# Designing a minibinder against a hemerythrin-like protein

The surface in question is a largely helical patch on a hemerythrin-like domain-containing protein from a Tissierellia bacterium, where nonpolar side chains lie among acidic and basic ones. A 64-residue minibinder covers it with its second and third helices.

Target sequence: MENKSYTDIINEIVSTNHKYLLSEMPEIARLSSTVLRVHGREHRELRDVHRLFNNTKTVLEQDLIMKEVDIFPYIKMYERKPDDKLLEEIKFNLEELEKDYNEIENNLKELREITNDYTAPDDGCQTYEKTFEKLEEFEGIVLENIKLERSMYSKLK

Starting binder: MSKREQHIQFIRDWFKENPNATAVDFYIKHGQKHFRYFYFVLGYKFEEFEQLVEDVREEVRRAR

A model of the two together, with the target as the first chain:
Amino acid sequence: MENKSYTDIINEIVSTNHKYLLSEMPEIARLSSTVLRVHGREHRELRDVHRLFNNTKTVLEQDLIMKEVDIFPYIKMYERKPDDKLLEEIKFNLEELEKDYNEIENNLKELREITNDYTAPDDGCQTYEKTFEKLEEFEGIVLENIKLERSMYSKLK
Amino acid sequence: MSKREQHIQFIRDWFKENPNATAVDFYIKHGQKHFRYFYFVLGYKFEEFEQLVEDVREEVRRAR
Repeated sequence: MENKSYTDIINEIVSTNHKYLLSEMPEIARLSSTVLRVHGREHRELRDVHRLFNNTKTVLEQDLIMKEVDIFPYIKMYERKPDDKLLEEIKFNLEELEKDYNEIENNLKELREITNDYTAPDDGCQTYEKTFEKLEEFEGIVLENIKLERSMYSKLK
Repeated sequence: MSKREQHIQFIRDWFKENPNATAVDFYIKHGQKHFRYFYFVLGYKFEEFEQLVEDVREEVRRAR
């Protein structure tokens, strides 16, 4: 593990992970809609793929704002001057975030199952293959970030 | 008075009424409501808002 401060970790999350998600989620949403429209009759599970991804996107967008405005500032302040009131506020908001992360993980698990590990069918087009490729990349980035965040949060005292 | 200046005036008045308070004290009680405005409307990162609050606090302290 690198010896990074909480502030450094947070700044990296915002500048890289949050930026990736905000730029890529609209594109994945469009691809999931396109593939559903073109292939949905032959592949009925694509309705669930579209729904699960867009539900996950909505929760993530809300969580990104909550983290950048309500959680990360308090963690940065706590790092500079530990204070029991700050810690109480951080832990309160983290309880809500953890519920969202459990929902996100469940949605991603279901996405992987219904897509057969993001394997496009033999009759799928390039858009179908690209959509599943981007969904797998999205899953990996989201799960890795949740793991990083939980590791950071577990060290707060 | 602009919305930005209204927020700054609130911060200034709060430190006048709470002369021994720190920026952390302000944040616990009021800071997130004000930071939401600066974040969503003015595009401030947290460090920029934090510096603004400290600048106002020091302004009030010097004026005493």

The target's Ile65, Val69, Pro73, Tyr74 and Met77 offer nonpolar surface, with acidic Glu68 and Asp70 toward one end and basic Lys76 and Arg80 toward the other. All structures and outcomes here come from computer prediction, and none from experiment. Each variant is built on and compared with the running best, initially the starting binder.

## F35R

Q: What happens when binder Phe35, in helix 2, becomes arginine?

A: Predicted binding is about unchanged, and the change is dropped. The phenylalanine rests against target Val69 and Pro73. Arginine keeps both contacts, hydrogen-bonds to the Val69 backbone and forms a salt bridge with target Asp70. The cost of taking a charge out of water may cancel these gains.

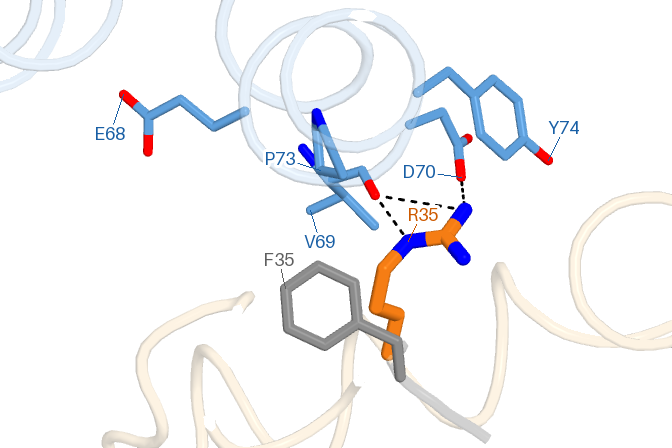
F35R near target Val69, Asp70 and Pro73, with the old side chain gray, the new one orange and target residues blue. Each close-up shows one of several predicted models, with close polar atoms joined by dashes; a bond that most other predictions lack is treated as absent in the text.

## E50Q

Q: Does binder Glu50, in helix 3, need its charge?

A: E50Q is computed to be neutral and is not kept. The salt bridge to target Arg80 becomes a hydrogen bond, which seems to serve about as well here.

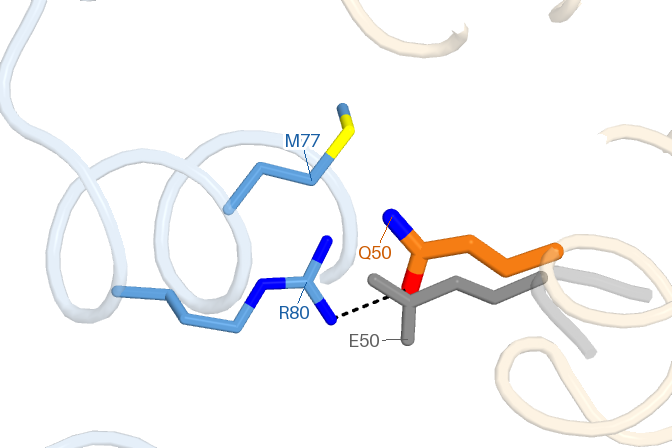
E50Q beside target Met77 and Arg80.

## F40R

Q: Can arginine stand in for Phe40 in binder helix 2?

A: This variant is a comparable predicted binder, so the running best stays. Phenylalanine covers target Ile65 and Val69, whereas arginine only grazes Ile65. Binder Tyr27 gains a hydrogen bond to the Val69 backbone, which may compensate.

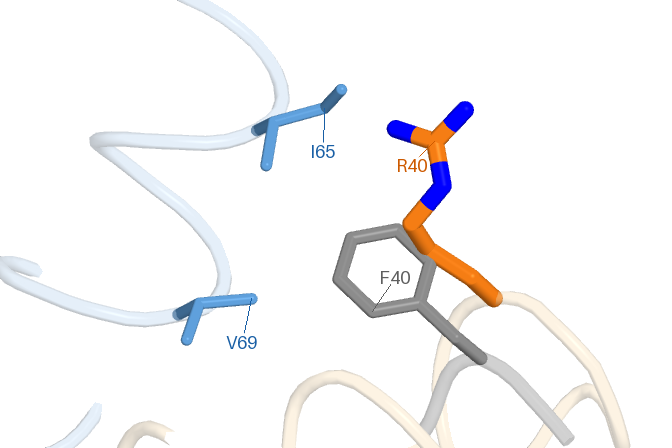
F40R with target Ile65 and Val69.

## F40R/F46L/E47K

Q: What if F40R is joined by two changes in helix 3?

A: The combination is predicted to diminish binding and is dropped. Previously, binder Phe40 covered target Ile65 and Val69, binder Phe46 met target Pro73, Lys76 and Met77, and binder Glu47 paired with Lys76. The variant cannot be placed reliably. Lys47 might repel Lys76, but its effect is not isolated.

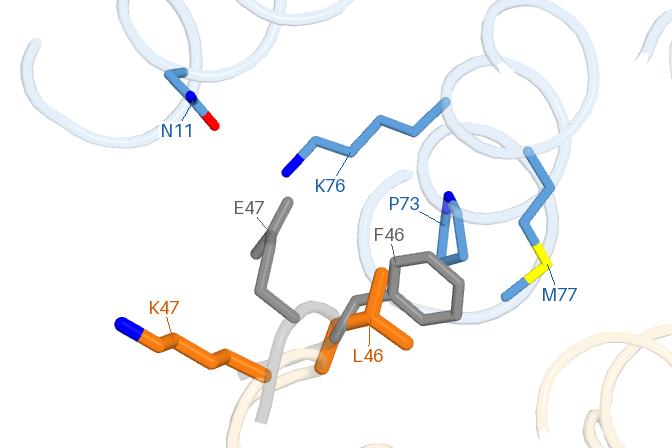
F46L and E47K near target Pro73, Lys76 and Met77.

## F46L

Q: How does leucine at binder position 46 fare alone?

A: F46L is predicted to boost binding, and this variant becomes the running best. The smaller side chain keeps target Pro73 and Lys76 but gives up Met77, which binder Val24 and Glu50 now touch, so the helices may settle differently. The previous setback therefore probably reflects E47K or the combination.

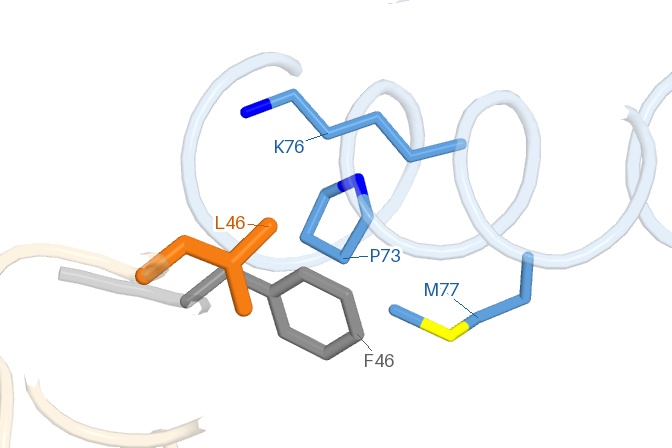
F46L against target Pro73, Lys76 and Met77.

## Y27R/Y39H/E47R

Q: What follows from replacing two helix 2 tyrosines along with Glu47?

A: The result is a far poorer predicted binder and is discarded. Binder Tyr27 lay across target Pro73, Tyr74 and Met77. Binder Tyr39 touched target Val69 and hydrogen-bonded to Glu68, while binder Glu47 made only faint contact. No dependable arrangement emerges for the variant. Lost aromatic packing is a plausible cause, though no single change can be blamed.

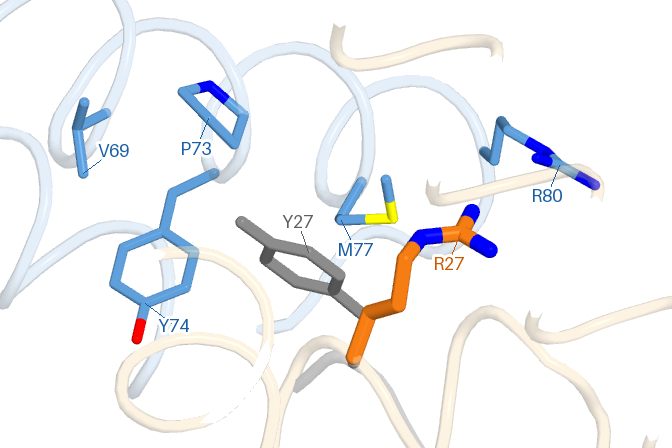
Y27R near target Pro73, Tyr74 and Met77, with the variant laid onto the earlier design's pose.

## V24Q/R36N/Y39N

Q: How do three amide side chains suit binder helix 2?

A: Together they are computed to be strongly unfavorable, and none is kept. Binder Val24 had met target Met77 and Arg80, binder Arg36 had paired with target Asp70, and binder Tyr39 had bonded to target Glu68. The variant's position is uncertain. Amides supply neither charge nor much nonpolar surface, and either loss could matter.

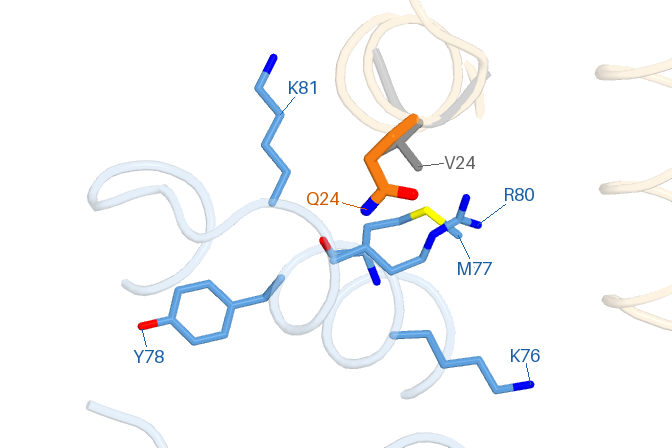
V24Q near target Met77 and Arg80, with the variant superimposed on the earlier design's pose.

## Q32H

Q: What does histidine do in place of Gln32, midway along binder helix 2?

A: Q32H is predicted to diminish binding, so it is set aside. Glutamine hydrogen-bonds to target Asp70 and Tyr74, while histidine merely brushes Tyr74. In this setting, the stiffer ring apparently cannot reach the same partners.

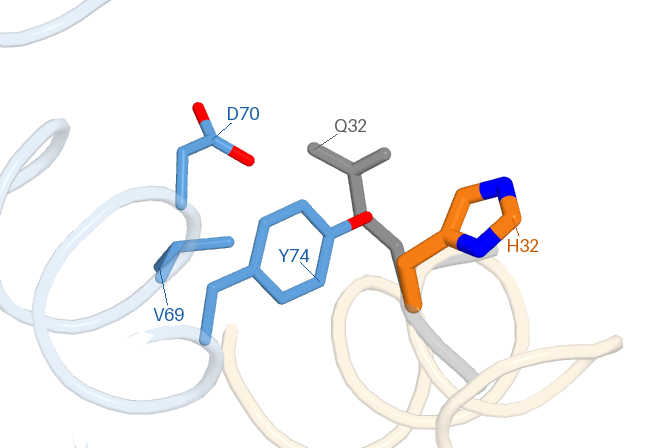
Q32H beside target Asp70 and Tyr74.

## Y27K/R36L/E50Q

Q: What if E50Q comes with lysine at 27 and leucine at 36, both in helix 2?

A: This set is predicted to diminish binding sharply and is dropped. It removes the binder's Tyr27 ring from target Pro73, Tyr74 and Met77, ends the salt bridge from binder Arg36 to target Asp70, and alters binder Glu50 beside Met77. The new contacts cannot be read with confidence. E50Q was harmless earlier, which casts suspicion on the other two without settling the matter.

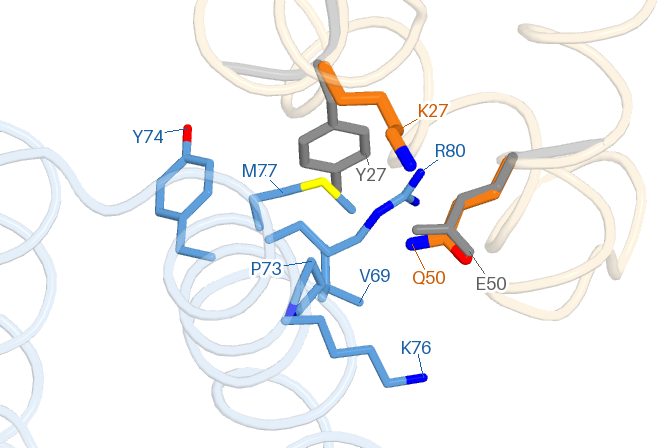
Y27K and E50Q near target Tyr74, Met77 and Arg80, with the variant laid onto the earlier design's pose.

## Y27F

Q: What comes of removing just the hydroxyl from binder Tyr27?

A: Y27F is computed to be strongly unfavorable here and is not kept. Tyrosine contacts target Pro73, Tyr74 and Met77, but the phenylalanine variant finds no trustworthy placement. The contacts do not explain so large an effect.

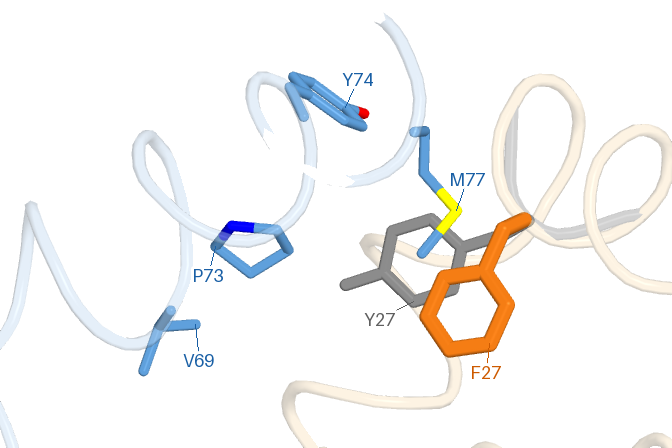
Y27F near target Pro73, Tyr74 and Met77, with the variant superimposed on the earlier design's pose.

## V24I

Q: What does an extra carbon do at binder Val24, early in helix 2?

A: The isoleucine variant is a poorer predicted binder, and the running best stands. Valine touches target Met77 and Arg80, whereas isoleucine meets Asp83 in a target loop. Binder Asp25 switches from target Lys81 to Lys85, while binder Tyr27 and Gln32 lose packing with target Pro73 and Tyr74, respectively. The helix seems to shift without a net gain.

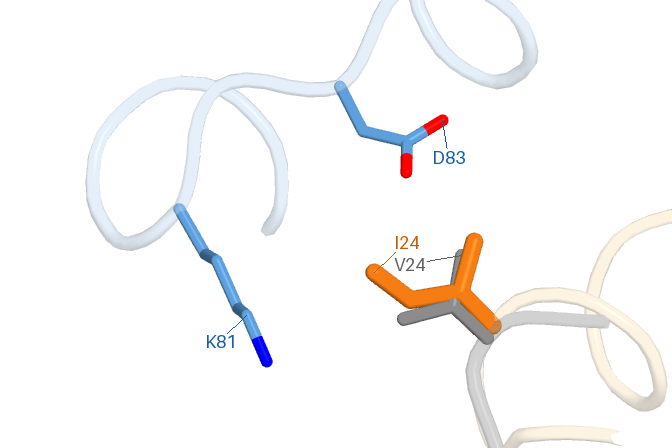
V24I near target Lys81 and Asp83, with the old binder laid onto the new pose.

## V24I/Q32H/L46F

Q: What happens when V24I and Q32H are combined with a return to Phe46?

A: The trio is predicted to boost binding and becomes the running best. Binder position 24 moves from target Met77 and Arg80 to Lys81 and Asp83. Binder His32 keeps glutamine's hydrogen bonds to target Asp70 and Tyr74 and adds one to Glu89. Binder Phe46 touches target Pro73 and Met77, where leucine touched Pro73 and Lys76.

Each change, taken alone, goes against an earlier comparison. They seem to support a slightly different seating together, and none earns the credit individually.

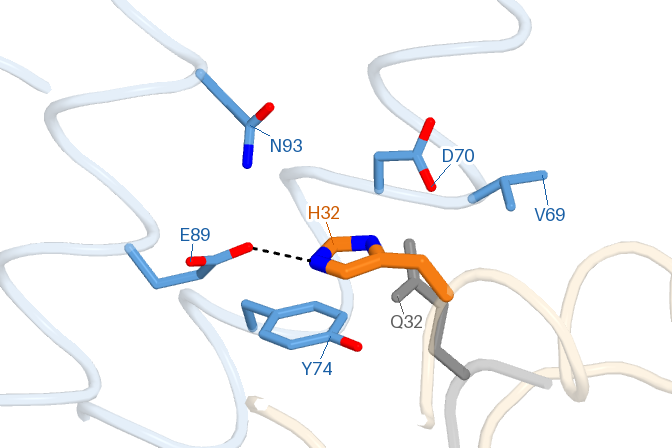
Q32H among target Asp70, Tyr74 and Glu89.

## Y27F with Ile24, His32 and Phe46

Q: How does removing the Tyr27 hydroxyl play out in this background?

A: Now Y27F gives a far better predicted binder, which becomes the running best. Like tyrosine, binder Phe27 lies against target Tyr74 and Met77 and keeps a backbone hydrogen bond with Tyr74. Binder Ile28 gains contact with target Glu89, and binder Glu50 pairs with target Lys81, while binder Glu47 releases target Lys76. A plain ring may fit this particular seating better. Since the same change had the opposite effect earlier, its value evidently depends on the surrounding residues.

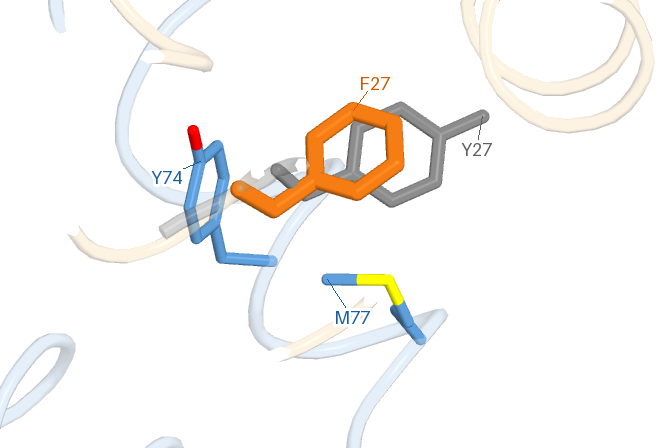
Y27F against target Tyr74 and Met77.

## F46M/E50D/E54R

Q: How does binder helix 3 respond to these three changes?

A: They are computed to be unfavorable and are dropped. Binder Met46 keeps phenylalanine's contacts with target Pro73 and Met77 and adds Tyr74. The shorter binder Asp50 holds target Arg80 but loses Lys81 and Met77. Binder position 54, previously without a steady partner, now puts a positive charge near Lys81. Poorer charge matching is a reasonable, unproven explanation.

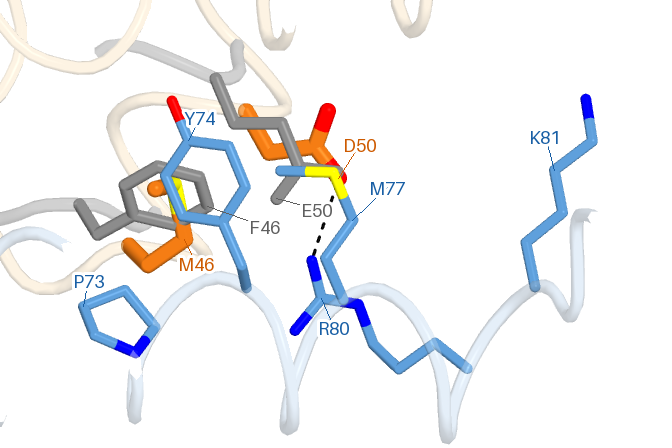
F46M and E50D near target Pro73, Met77, Arg80 and Lys81.

## R36D

Q: What does reversing the charge of binder Arg36, in helix 2, do?

A: R36D is predicted to diminish binding greatly, so arginine stays. Aspartate still touches target Val69, but the salt bridge to target Asp70 disappears, and binder His32 loses contacts with target Tyr74. An acid near Asp70 probably replaces attraction with repulsion.

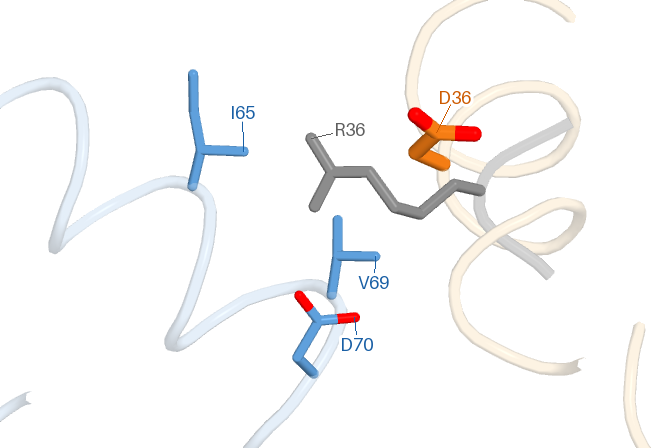
R36D beside target Val69 and Asp70.

## Y39K

Q: Can lysine replace Tyr39 in binder helix 2?

A: Predicted binding stays about level, and the change is not adopted. Tyrosine's contact with target Val69 gives way to a salt bridge with target Glu68. This looks like an even trade of packing for charge attraction.

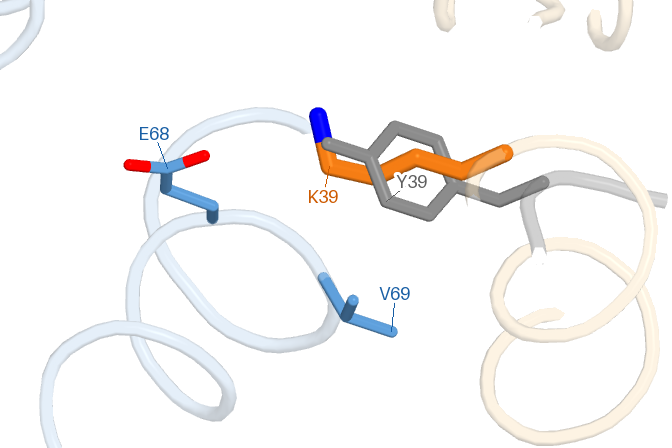
Y39K with target Glu68 and Val69.

## H32R

Q: And arginine in place of binder His32?

A: H32R is computed to be unfavorable, so histidine remains. Its hydrogen bonds to target Asp70 and Glu89 become salt bridges, and contact with target Tyr74 persists. The contacts alone do not explain the decline, though a long, flexible, charged side chain may cost more to hold in place.

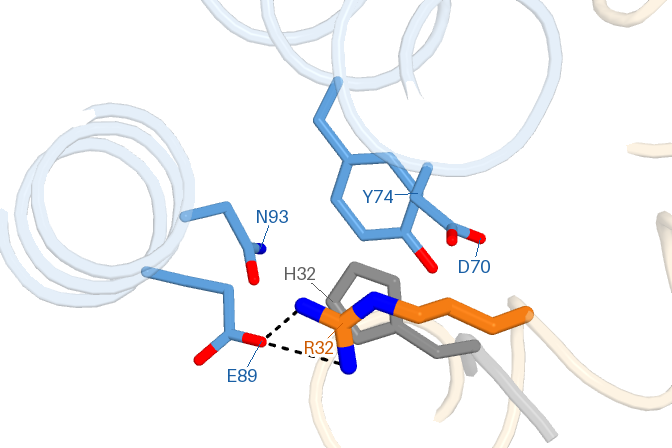
H32R among target Asp70, Tyr74 and Glu89.

## G31Y/F35M/F46W

Q: What about larger rings at 31 in helix 2 and 46 in helix 3, with methionine at 35?

A: This variant is a much poorer predicted binder and is discarded. Binder Gly31 scarcely reached target Tyr74, whereas Tyr31 presses against Tyr74 and Val69 and bonds to the Val69 backbone. Binder Met35 keeps target Val69, and binder Trp46 keeps target Pro73 and Met77. However, binder His32 loses target Asp70, and binder Ile28 loses target Glu89. Added bulk may displace these neighbors, but the individual effects are unresolved.

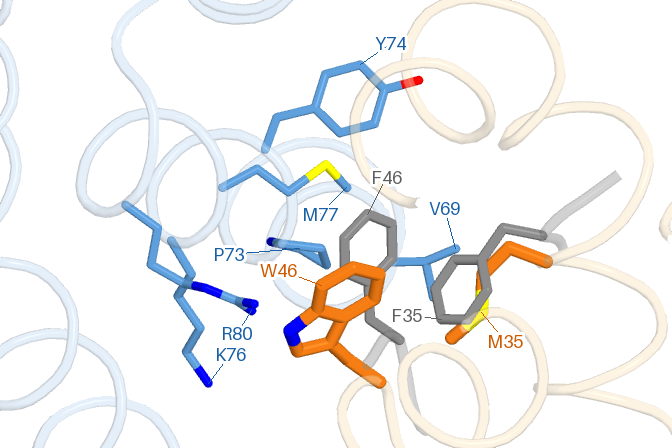
F46W and F35M near target Val69, Pro73 and Met77.

## Y39R

Q: Does arginine behave like lysine at binder position 39?

A: Y39R is predicted to diminish binding and is dropped. Like lysine, arginine exchanges contact with target Val69 for a salt bridge to Glu68. This time, however, binder Arg36 loses its bridge to target Asp70 and binder Ile28 leaves target Glu89, which may explain the difference.

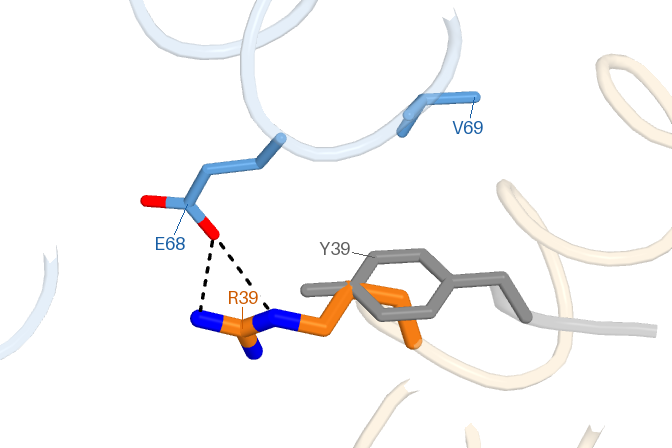
Y39R with target Glu68 and Val69.

## The resulting design

The best design overall carries V24I/Y27F/Q32H, with Phe46 restored. It is a far better predicted binder than the start, and its interface is modelled with confidence.

Final binder: MSKREQHIQFIRDWFKENPNATAIDFFIKHGHKHFRYFYFVLGYKFEEFEQLVEDVREEVRRAR

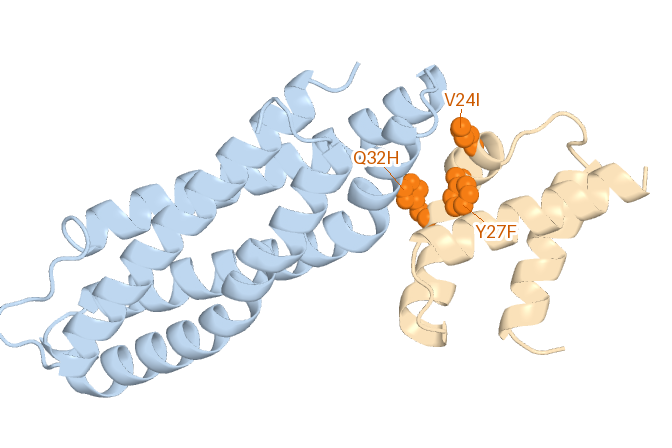
The whole complex, with the target pale blue, the binder pale orange and side chains that differ from the start as orange spheres.

## What this target wants

The predictions favor nonpolar cover for the target's central helix: binder Phe27 against target Tyr74 and Met77, and binder Phe46 against target Pro73 and Met77. Binder Phe35, Tyr39 and Phe40 cover target Val69, though each tolerates a particular basic replacement in the background tested. Binder Ile24 meets the target's Lys81 and Asp83 loop, and binder Ile28 lies against target Lys85, Leu86 and Glu89.

Among polar contacts, the predictions favor a positive side chain at binder position 36 for target Asp70, and histidine at 32 between target Asp70, Tyr74 and Glu89. Binder Asp25 and Glu50 complement the target's Lys85, Arg80 and Lys81, although glutamine also serves at 50 in the starting design.

They disfavor an acid at 36 and arginine at 32 or 39. Combinations that put a charge at 27 or add bulk at 31 and 46 also fare poorly. Above all, they favor Ile24, Phe27, His32 and Phe46 as a set, since the first three are each computed to be unfavorable when introduced alone into the Leu46 design.